# Nanobody Variants Against a DUF1896 Domain-Containing Protein from Flavobacterium

The target was a DUF1896 domain-containing protein from Flavobacterium, and the sequence shown may be one domain of it.

Target sequence: MEDLLKEKLWFYIIHNNPDLMFTLQEEYDVLGYLNEKVGSVKSLLEDMLSEDTPQYIIEEICLNILTEDLKPSRFIYLRSLLSEEFEKTYAAFQESGILTYEVINLIESCQPIFEAIGFTKENEEDPTLRNALIGQIADYLS

The binder was a nanobody, and the starting design served as the first reference.

Starting design: DVQLQASGGGSVQAGGSLRLSCVASQNLLSFHALGWYRQVPGSQRERVALIGRANIVYAGSVEGRFTISRDNAKNSIYLQMNNLKPEDSAVYYCRAFSRRSYWGQGTQVTVSS

Backbone model:
């Protein structure tokens, strides 16, 4: 179960938080991070196994716990925003193979806005946040 | 800091019904799963029903008779227990899962034959 959770957590990070993926790879800390994260749910995992909880339920619960601090994703949000409001730029980045790299650069460029307004599940749909980020993306692209 | 308060237990005759309630001290959406467990003295707690974000599972002994549900607006989970049998007699506990799990105080259910 622990190795499966590490594998699934890593695939989640690759697809949802590639900025974290690159940081972990550059620091040679991928296995250390995965071991620590999955280790933090080991006691709960063992309890559920001893209670004859079906494996698919254990996986759901544990993965939701393991990914809680990775949500909401700045990468996913900015990629979607670029796709919706800057369609030609998005298509050009996809075609040239630099989309992920450019969206990670946008995370860094937008960091003051994320910090000033906040980025939580509660404000993910906030028009003030969205409009501020659109402006910053436009500046980045100019 | 998480508190769960279970209620609705009592005594009924076999074939009767009870509805258990559990009120959480925080928003139910902050939990990854919620459930009902039961324990007879001298035995380990057994899972009765578990509701996740995508899945619901029941113990085989209660399937078709018990229904778990949630009301996010009231921060409450429920266990509707129909066609009760003497072997359903136990202390019932609600449980919530986040970074760890939290247990409610038990509520006694007694089913007489």
């Amino acid at each position: 179960m622990e190795d499966l959770l590490k594998e699934k957590l890593w695939f989640y990070i690759i697809h949802n938080n590639p900025d974290l993926m690159f940081t972990l790879q550059e620091e040679y800390d991928v296995l250390g991070y995965l071991n620590e994260k999955v280790g933090s749910v080991k006691s709960l995992l063992e309890d559920m196994l001893s209670e004859d909880t079906p494996q698919y339920i254990i996986e759901e619960i544990c993965l939701n716990i393991l990914t809680e601090d990775l949500k909401p994703s700045r990468f996913i949000y900015l990629r979607s925003l670029l796709s919706e409001e800057f369609e030609k730029t998005y298509a050009a980045f996809q075609e040239s193979g630099i989309l992920t790299y450019e969206v990670i650069n946008l995370i860094e460029s937008c960091q003051p806005i994320f910090e000033a307004i906040g980025f939580t599940k509660e404000n993910e749909e906030d028009p003030t946040l969205r409009n501020a980020l659109i402006g910053q993306i436009a500046d980045y692209l100019s | 800091d998480v508190q769960l308060q279970a209620s609705g237990g009592g005594s009924v005759q076999a074939g009767g019904s009870l509805r258990l309630s559990c009120v959480a001290s925080q928003n139910l959406l902050s939990f990854h799963a919620l459930g009902w467990y039961r324990q007879v003295p001298g035995s380990q707690r057994e899972r009765v029903a578990l509701i996740g974000r995508a899945n619901i599972v029941y113990a085989g002994s209660v399937e078709g008779r018990f229904t778990i549900s949630r009301d996010n607006a009231k921060n409450s989970i429920y266990l509707q227990m129909n066609n009760l049998k003497p072997e359903d007699s136990a202390v019932y506990y609600c449980r919530a899962f986040s970074r760890r799990s939290y247990w409610g105080q038990g509520t006694q259910v007694t089913v007489s034959s």

None of the binders described here was made or tested; their structures and their effects on binding are computed predictions. Residues are numbered sequentially along each chain shown, not by an antibody scheme.

## 1. S101G

As for S101G, the binder ended up with worse predicted binding, and the starting design was retained. Ser101 lies in CDR3, where it made only slight contact with target Leu44. With glycine in its place, the model no longer gave a dependable placement at the interface, so no new contacts could be read. Glycine has no side chain and leaves the backbone more flexible, which may have cost the loop some order, although so small a contact explains little by itself.

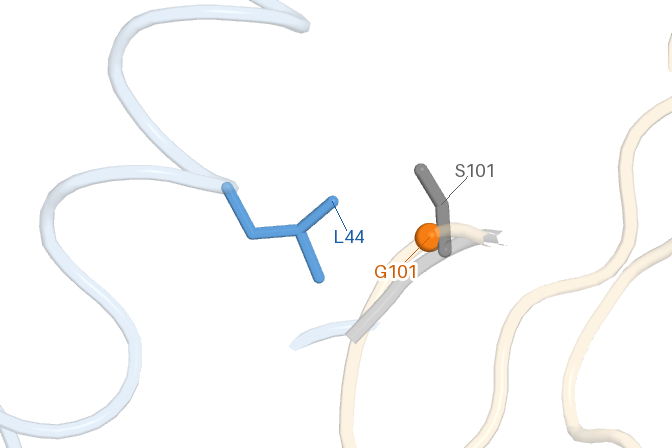
Close-up of S101G, with the old side chain in gray, the new one in orange and target residue Leu44 in blue. In every panel, a dashed line is a polar contact in that particular model; the text goes by what most predictions agree on, which may be fewer bonds.

## 2. G52A

Bearing the G52A substitution, the binder was predicted to bind the target more strongly, and it became the best design so far. Gly52, in CDR2, had only brushed target Glu60, whereas Ala52 rested firmly against it. Nearby, the side chain of binder Arg47 gained a hydrogen bond to the backbone of target Asp52, and binder Val57 came into contact with target Pro54. The added methyl group probably filled a small space without demanding much room.

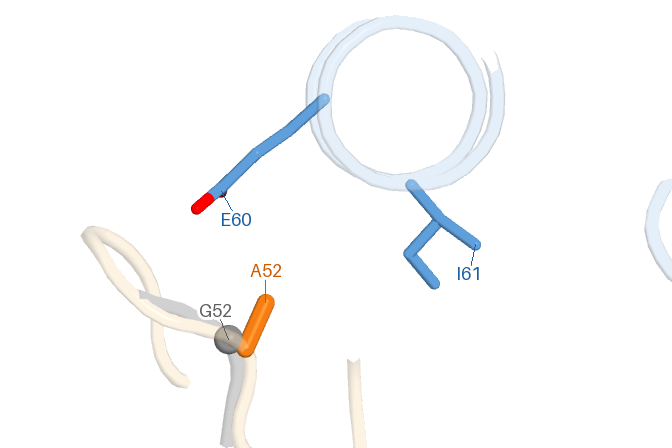
Close-up of G52A, with target residues Glu60 and Ile61 drawn.

## 3. R53E/N55R/S98N

What R53E/N55R/S98N produced, where the target is concerned, was weaker predicted binding, so the design carrying Ala52 was kept. In CDR2, Arg53 had made a backbone hydrogen bond to target Glu60 while lying near the like-charged Lys121 of the target. Glu53 instead formed a hydrogen bond with target Asn64. Asn55 had packed against target Tyr56 and Ile57 and hydrogen-bonded to Glu60; Arg55 preserved the packing and formed a salt bridge with Glu60. In CDR3, residue 98 touched target Leu44 and Ile65 only lightly, as either serine or asparagine. Binder Ala52 also gained contact with target Ile57. These contacts look at least as favorable as the old ones, and they do not explain the decline.

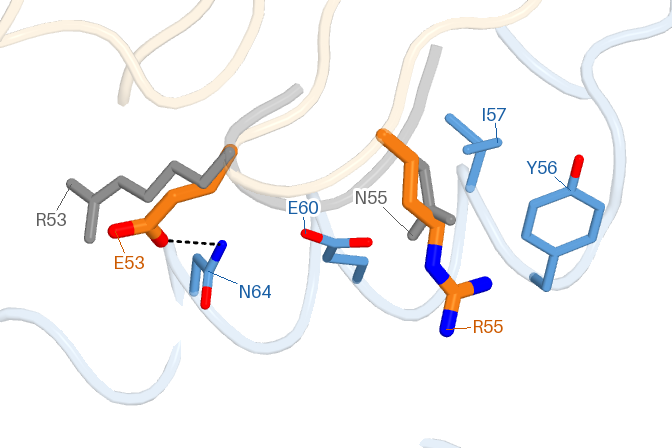
Close-up of N55R and R53E, with target residues Tyr56, Ile57, Glu60 and Asn64 drawn.

## 4. A52G/R99Y

A52G/R99Y was examined next, and the predicted call was a large reduction in binding; the best design so far stood. The first substitution returned position 52 to glycine, removing the alanine that had packed against target Glu60. The second replaced Arg99 in CDR3, which had packed on target Ile65 while sitting close to the like-charged Lys37. The variant had no reliable modelled interface, so neither new residue could be assigned contacts. Tyrosine relieves the repulsion from Lys37, but its rigid aromatic ring may have fitted poorly. The two effects were not separated.

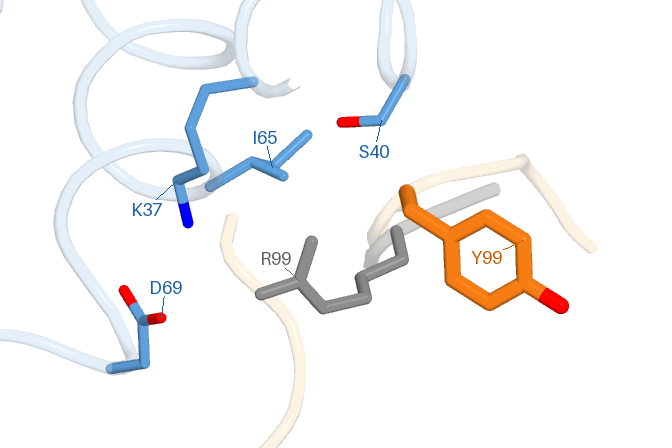
Close-up of R99Y, with target residues Lys37, Ser40, Ile65 and Asp69 drawn.

## 5. N55W

It seems that N55W, when placed in the best design so far, was strongly unfavorable to predicted binding, and it was not carried forward. Asn55 sits in CDR2, where it packed against target Tyr56 and Ile57 and hydrogen-bonded to Glu60. Once tryptophan was introduced, the model could not settle on an interface. An aromatic side chain might have been expected to suit Tyr56 and Ile57, but tryptophan is far larger than asparagine, and its bulk was probably too much for this position.

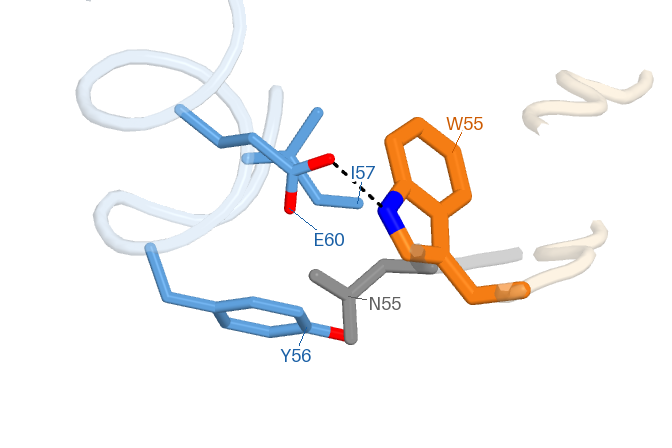
Close-up of N55W, with target residues Tyr56, Ile57 and Glu60 drawn.

## 6. A52R/A54R/S101Y

As for A52R/A54R/S101Y, the binder ended up binding much worse by prediction, and the reference did not change. Ala52 had packed on target Glu60, and Ala54, also in CDR2, had given a backbone hydrogen bond to the same residue. Ser101 in CDR3 had only grazed target Leu44. None of these contacts could be confirmed in the variant, whose placement was uncertain. Arginine's charge is opposite to that of Glu60, yet three small residues had become large ones at once, and crowding is a plausible cause. Which substitution mattered most cannot be determined.

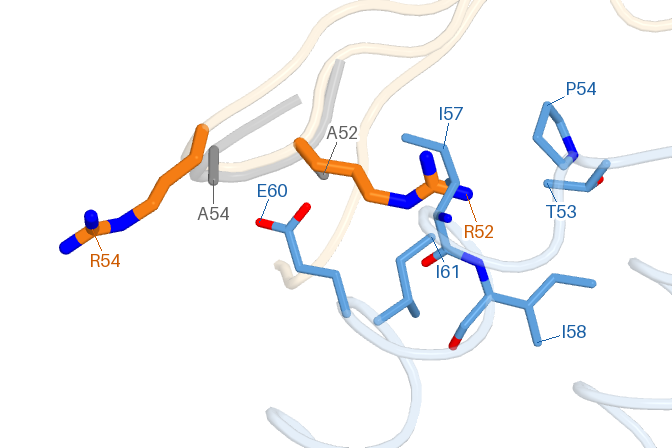
Close-up of A52R and A54R, with the variant laid onto the earlier design's pose and target residues Thr53, Pro54, Ile57, Ile58, Glu60 and Ile61 drawn.

## 7. R53S/S98N

Bearing the R53S/S98N substitutions, the binder was predicted to bind the target less strongly, and the Ala52 design remained the reference. Ser53 packed on target Glu60 and hydrogen-bonded to both Glu60 and Asn64, replacing the backbone hydrogen bond of Arg53 and removing its like charge from the vicinity of Lys121. Asn98 kept the faint contacts of Ser98 with Leu44 and Ile65. Binder Ala52 additionally reached target Ile57 and Ile61. Against this, binder Ala54 lost its backbone hydrogen bond to Glu60, and Val57 lost its packing on Ile57. Those losses may have outweighed the gains.

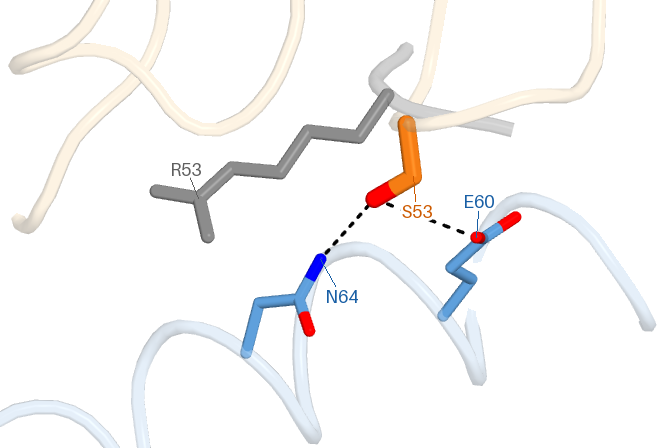
Close-up of R53S, with target residues Glu60 and Asn64 drawn.

## 8. A33F

What A33F produced, where the target is concerned, was much weaker predicted binding, and the substitution was dropped. Ala33, in CDR1, packed on target Ile61. Phenylalanine is also nonpolar and so compatible with isoleucine in character, but with it the modelled interface became unreliable. The likely difficulty was size, since a full aromatic ring had to occupy the place of a methyl group.

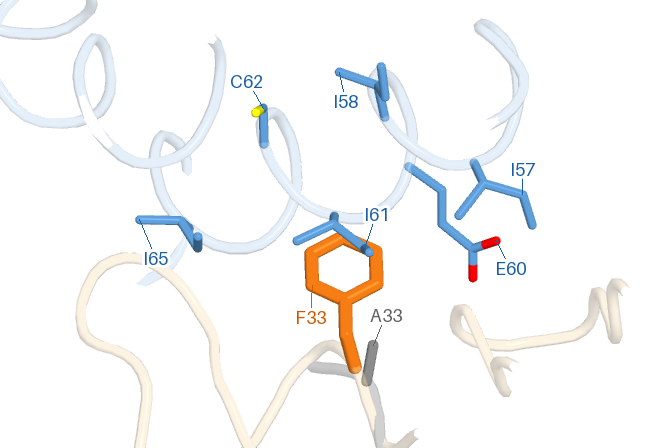
Close-up of A33F, with the variant laid onto the earlier design's pose and target residues Ile57, Ile58, Glu60, Ile61, Cys62 and Ile65 drawn.

## 9. A33G/R53E

A33G/R53E was then considered, and the predicted call was enhanced binding; this variant became the best design so far. Gly33 retained only a trace of Ala33's contact with target Ile61. Glu53 kept the backbone hydrogen bond to Glu60 that Arg53 had made. It exchanged a like charge near target Lys121 for one near Glu60. Elsewhere, binder Leu50 now packed on Ile61, and Ala52 on Ile57. Reduced bulk at position 33 may have allowed these nonpolar neighbors to settle against the target, but the pair was not tested separately.

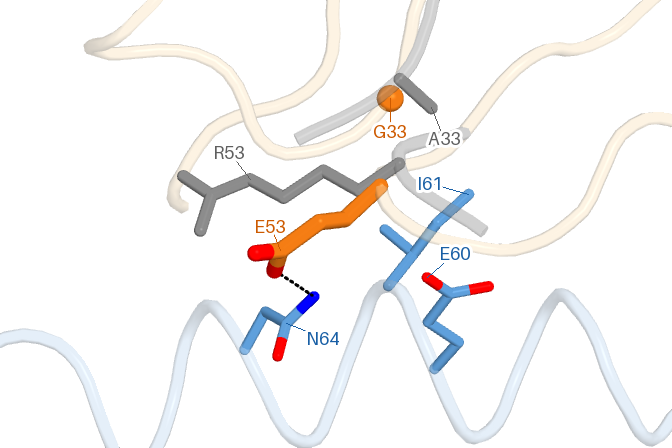
Close-up of R53E and A33G, with target residues Glu60, Ile61 and Asn64 drawn.

## 10. A52K

It seems that A52K, when placed in the best design so far, was highly unfavorable to predicted binding, so Ala52 was retained. By this stage Ala52 packed on target Ile57, Glu60 and Ile61. Lysine could in principle have paired with Glu60, but the variant yielded no trustworthy interface and no such pairing could be identified. A long, charged side chain probably suited this small, partly nonpolar site badly.

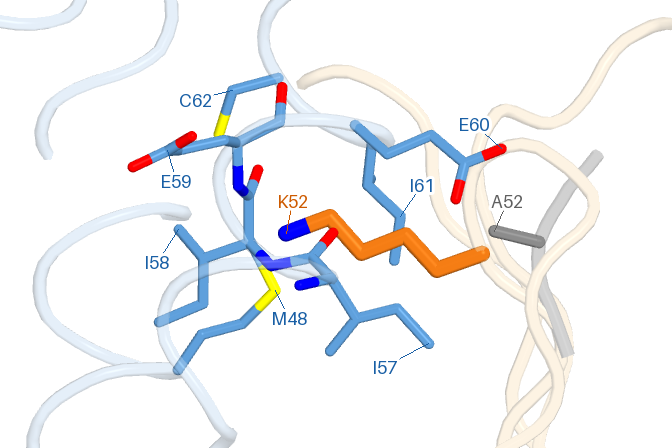
Close-up of A52K, with the variant laid onto the earlier design's pose and target residues Met48, Ile57, Ile58, Glu59, Glu60, Ile61 and Cys62 drawn.

## 11. H32K

As for H32K, the binder ended up binding about as well as before by prediction, and the substitution was not adopted. His32, in CDR1, packed on target Asn64, Ile65 and Glu68 and hydrogen-bonded to Glu68. Lys32 preserved the packing and replaced that hydrogen bond with a salt bridge. It also lay near the like-charged Lys121 of the target, while binder Arg99 gained packing on Ile65. Attraction to Glu68 may have been offset by repulsion from Lys121.

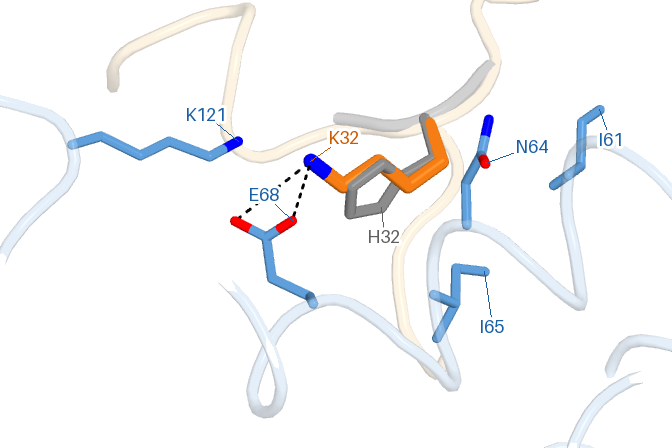
Close-up of H32K, with target residues Ile61, Asn64, Ile65, Glu68 and Lys121 drawn.

## 12. N55S/F97G/R100Y

Bearing the N55S/F97G/R100Y substitutions, the binder was predicted to bind the target far less strongly, and the reference stood. Asn55 had packed on target Tyr56 and Ile57 and hydrogen-bonded to Glu60 through both backbone and side chain. Phe97, in CDR3, had packed on target Leu44, Met48 and Ile61, whereas neighboring Arg100 had no lasting contact with the target. The variant's interface could not be modelled dependably. Loss of the large nonpolar phenylalanine side chain is a reasonable suspect, but the three changes were not tested apart.

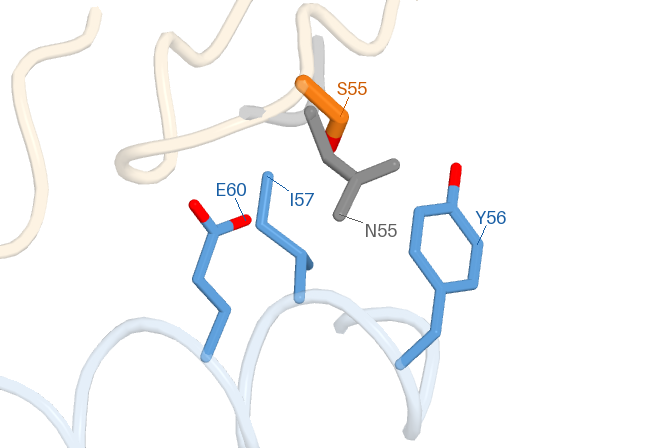
Close-up of N55S, with the variant laid onto the earlier design's pose and target residues Tyr56, Ile57 and Glu60 drawn.

## 13. A52G/A54V/R99I

What A52G/A54V/R99I produced, where the target is concerned, was essentially unaltered predicted binding, and the variant was not carried forward. Gly52 kept only weak contact with target Ile57 and Glu60, and contact with Ile61 disappeared. Val54 maintained the backbone hydrogen bond of Ala54 to Glu60. Arg99 had hydrogen-bonded to target Ser40 beside the like-charged Lys37; Ile99 packed on Ser40 instead. Relief from that repulsion may have compensated for the poorer contacts at position 52.

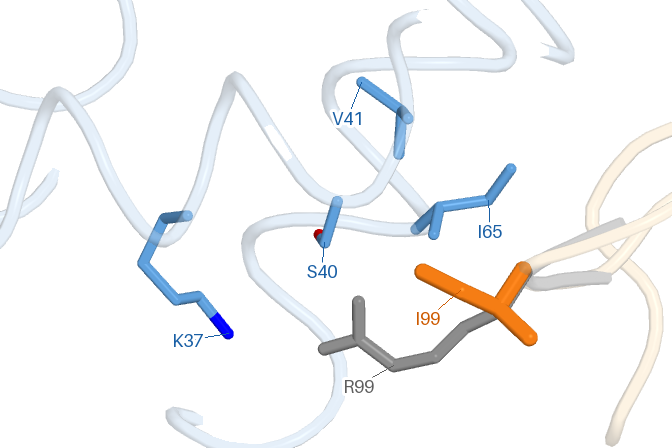
Close-up of R99I, with target residues Lys37, Ser40, Val41 and Ile65 drawn.

## 14. H32K/R99D

H32K/R99D was the next combination, and the predicted call was no appreciable effect on binding; the best design so far was unchanged. Lys32 again packed on target Asn64, Ile65 and Glu68, with a salt bridge to Glu68 and a like charge near Lys121. Asp99 gave up Arg99's hydrogen bond to Ser40 and made no lasting contact of its own. Its negative charge should suit Lys37, but any benefit was apparently too small to show.

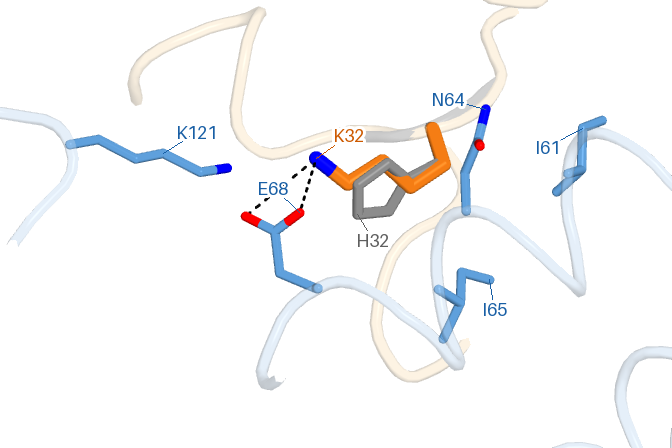
Close-up of H32K, with target residues Ile61, Asn64, Ile65, Glu68 and Lys121 drawn.

## 15. H32K/A54I/S98A

It seems that H32K/A54I/S98A, when placed in the best design so far, was favorable to predicted binding, and the variant became the new reference. Lys32 formed its salt bridge with target Glu68 and packed on Ile61 as well as Asn64, Ile65 and Glu68. Ile54 preserved the backbone hydrogen bond to Glu60, and Ala98 touched Leu44 and Ile65 as lightly as Ser98 had. The side chain of binder Arg47 gained a hydrogen bond to target Thr53. Since H32K alone had made little difference, the improvement appeared only in this combination. The less polar Ala98 may suit its nonpolar neighbors better, but its share was not isolated.

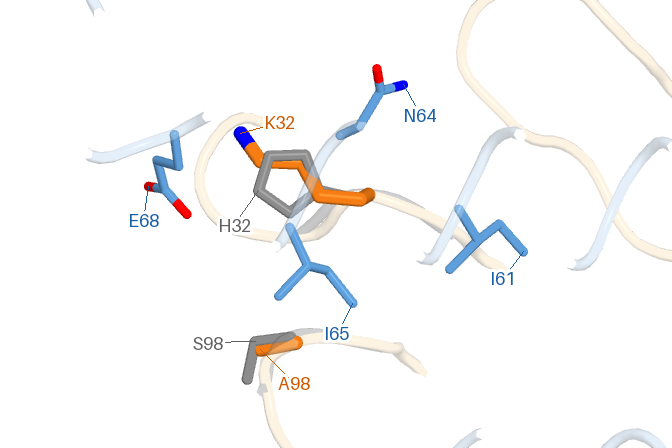
Close-up of H32K and S98A, with target residues Ile61, Asn64, Ile65 and Glu68 drawn.

## 16. N55H/R95K/R99L

As for N55H/R95K/R99L, the binder ended up with predicted binding about equal to that of the best design so far, which was therefore kept. His55 reproduced Asn55's packing on target Tyr56 and Ile57 and its hydrogen bonds to Glu60. In CDR3, Arg95 had formed a salt bridge with target Glu51; Lys95 bridged both Asp47 and Glu51. Leu99 removed the like charge near Lys37 and packed on Ser40 and Ile65. Binder Tyr37 and Ile54 gained contacts with Glu51 and Glu60, respectively, and Ser101 hydrogen-bonded to Asp47. However, binder Ala52 and Val57 both lost contact with Ile57, which may have balanced the gains.

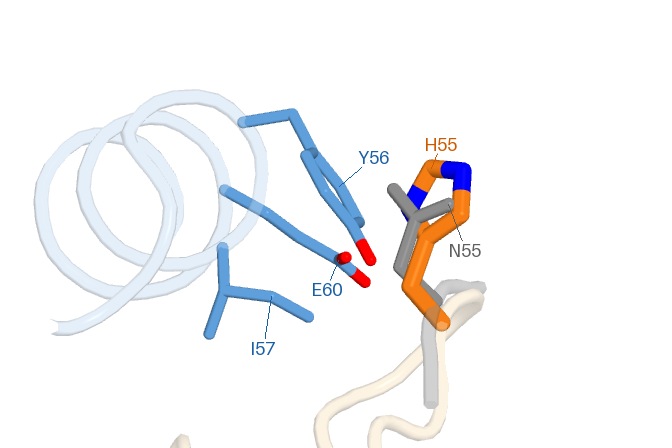
Close-up of N55H, with target residues Tyr56, Ile57 and Glu60 drawn.

## The best design overall

The best design overall was the H32K/A54I/S98A variant, which also carried G52A and A33G/R53E from earlier rounds. It was predicted to bind far better than the starting design.

Final design: DVQLQASGGGSVQAGGSLRLSCVASQNLLSFKGLGWYRQVPGSQRERVALIAEINIVYAGSVEGRFTISRDNAKNSIYLQMNNLKPEDSAVYYCRAFARRSYWGQGTQVTVSS

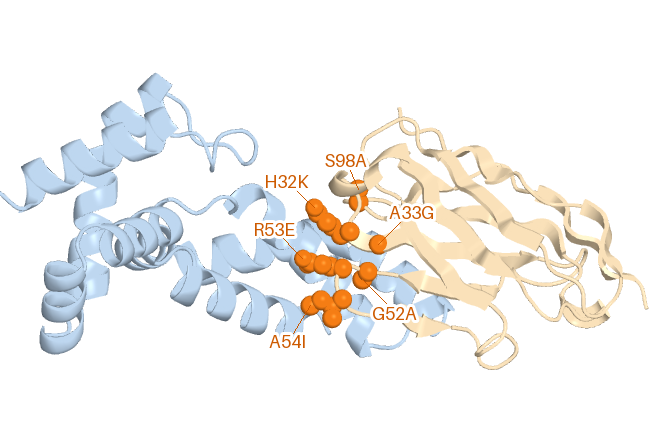
The whole final complex, with the target in pale blue, the binder in pale orange and the side chains that differ from the start shown as orange spheres.

## What this target wants from a binder

The predictions favor a compact CDR2 against target Ile57, Glu60 and Ile61. Position 52 is best served by alanine: glycine was weaker when compared directly, and both variants with a long, positively charged residue there fared much worse. Position 33 also calls for a small residue, since phenylalanine was strongly disfavored; glycine was accepted alongside R53E. Position 54 tolerated valine and isoleucine in combinations, with its backbone hydrogen bond to Glu60 intact.

At position 55, asparagine combines packing on Tyr56 and Ile57 with hydrogen bonding to Glu60. Histidine appeared able to do the same, while tryptophan is best avoided. Glutamate at position 53 succeeded with A33G but not with N55R/S98N, so its value seems to depend on its surroundings.

In CDR1, a positive charge at position 32 suits target Glu68, although lysine alone brought no clear gain. In CDR3, a positive charge at position 95 suits the acidic patch of Asp47 and Glu51, and a large nonpolar residue at 97 fits Leu44 and Met48. The evidence for keeping Phe97 comes from its contacts and one combined variant. Position 99 tolerated several replacements in combinations, but the one containing tyrosine did badly. Serine remains the safer choice at 101, and alanine is a reasonable one at 98, where asparagine appeared only in weaker combinations.

Overall, the predictions favor small residues where CDR1 and CDR2 meet the target helices, and positive charges placed opposite its acidic residues only where there is room for them.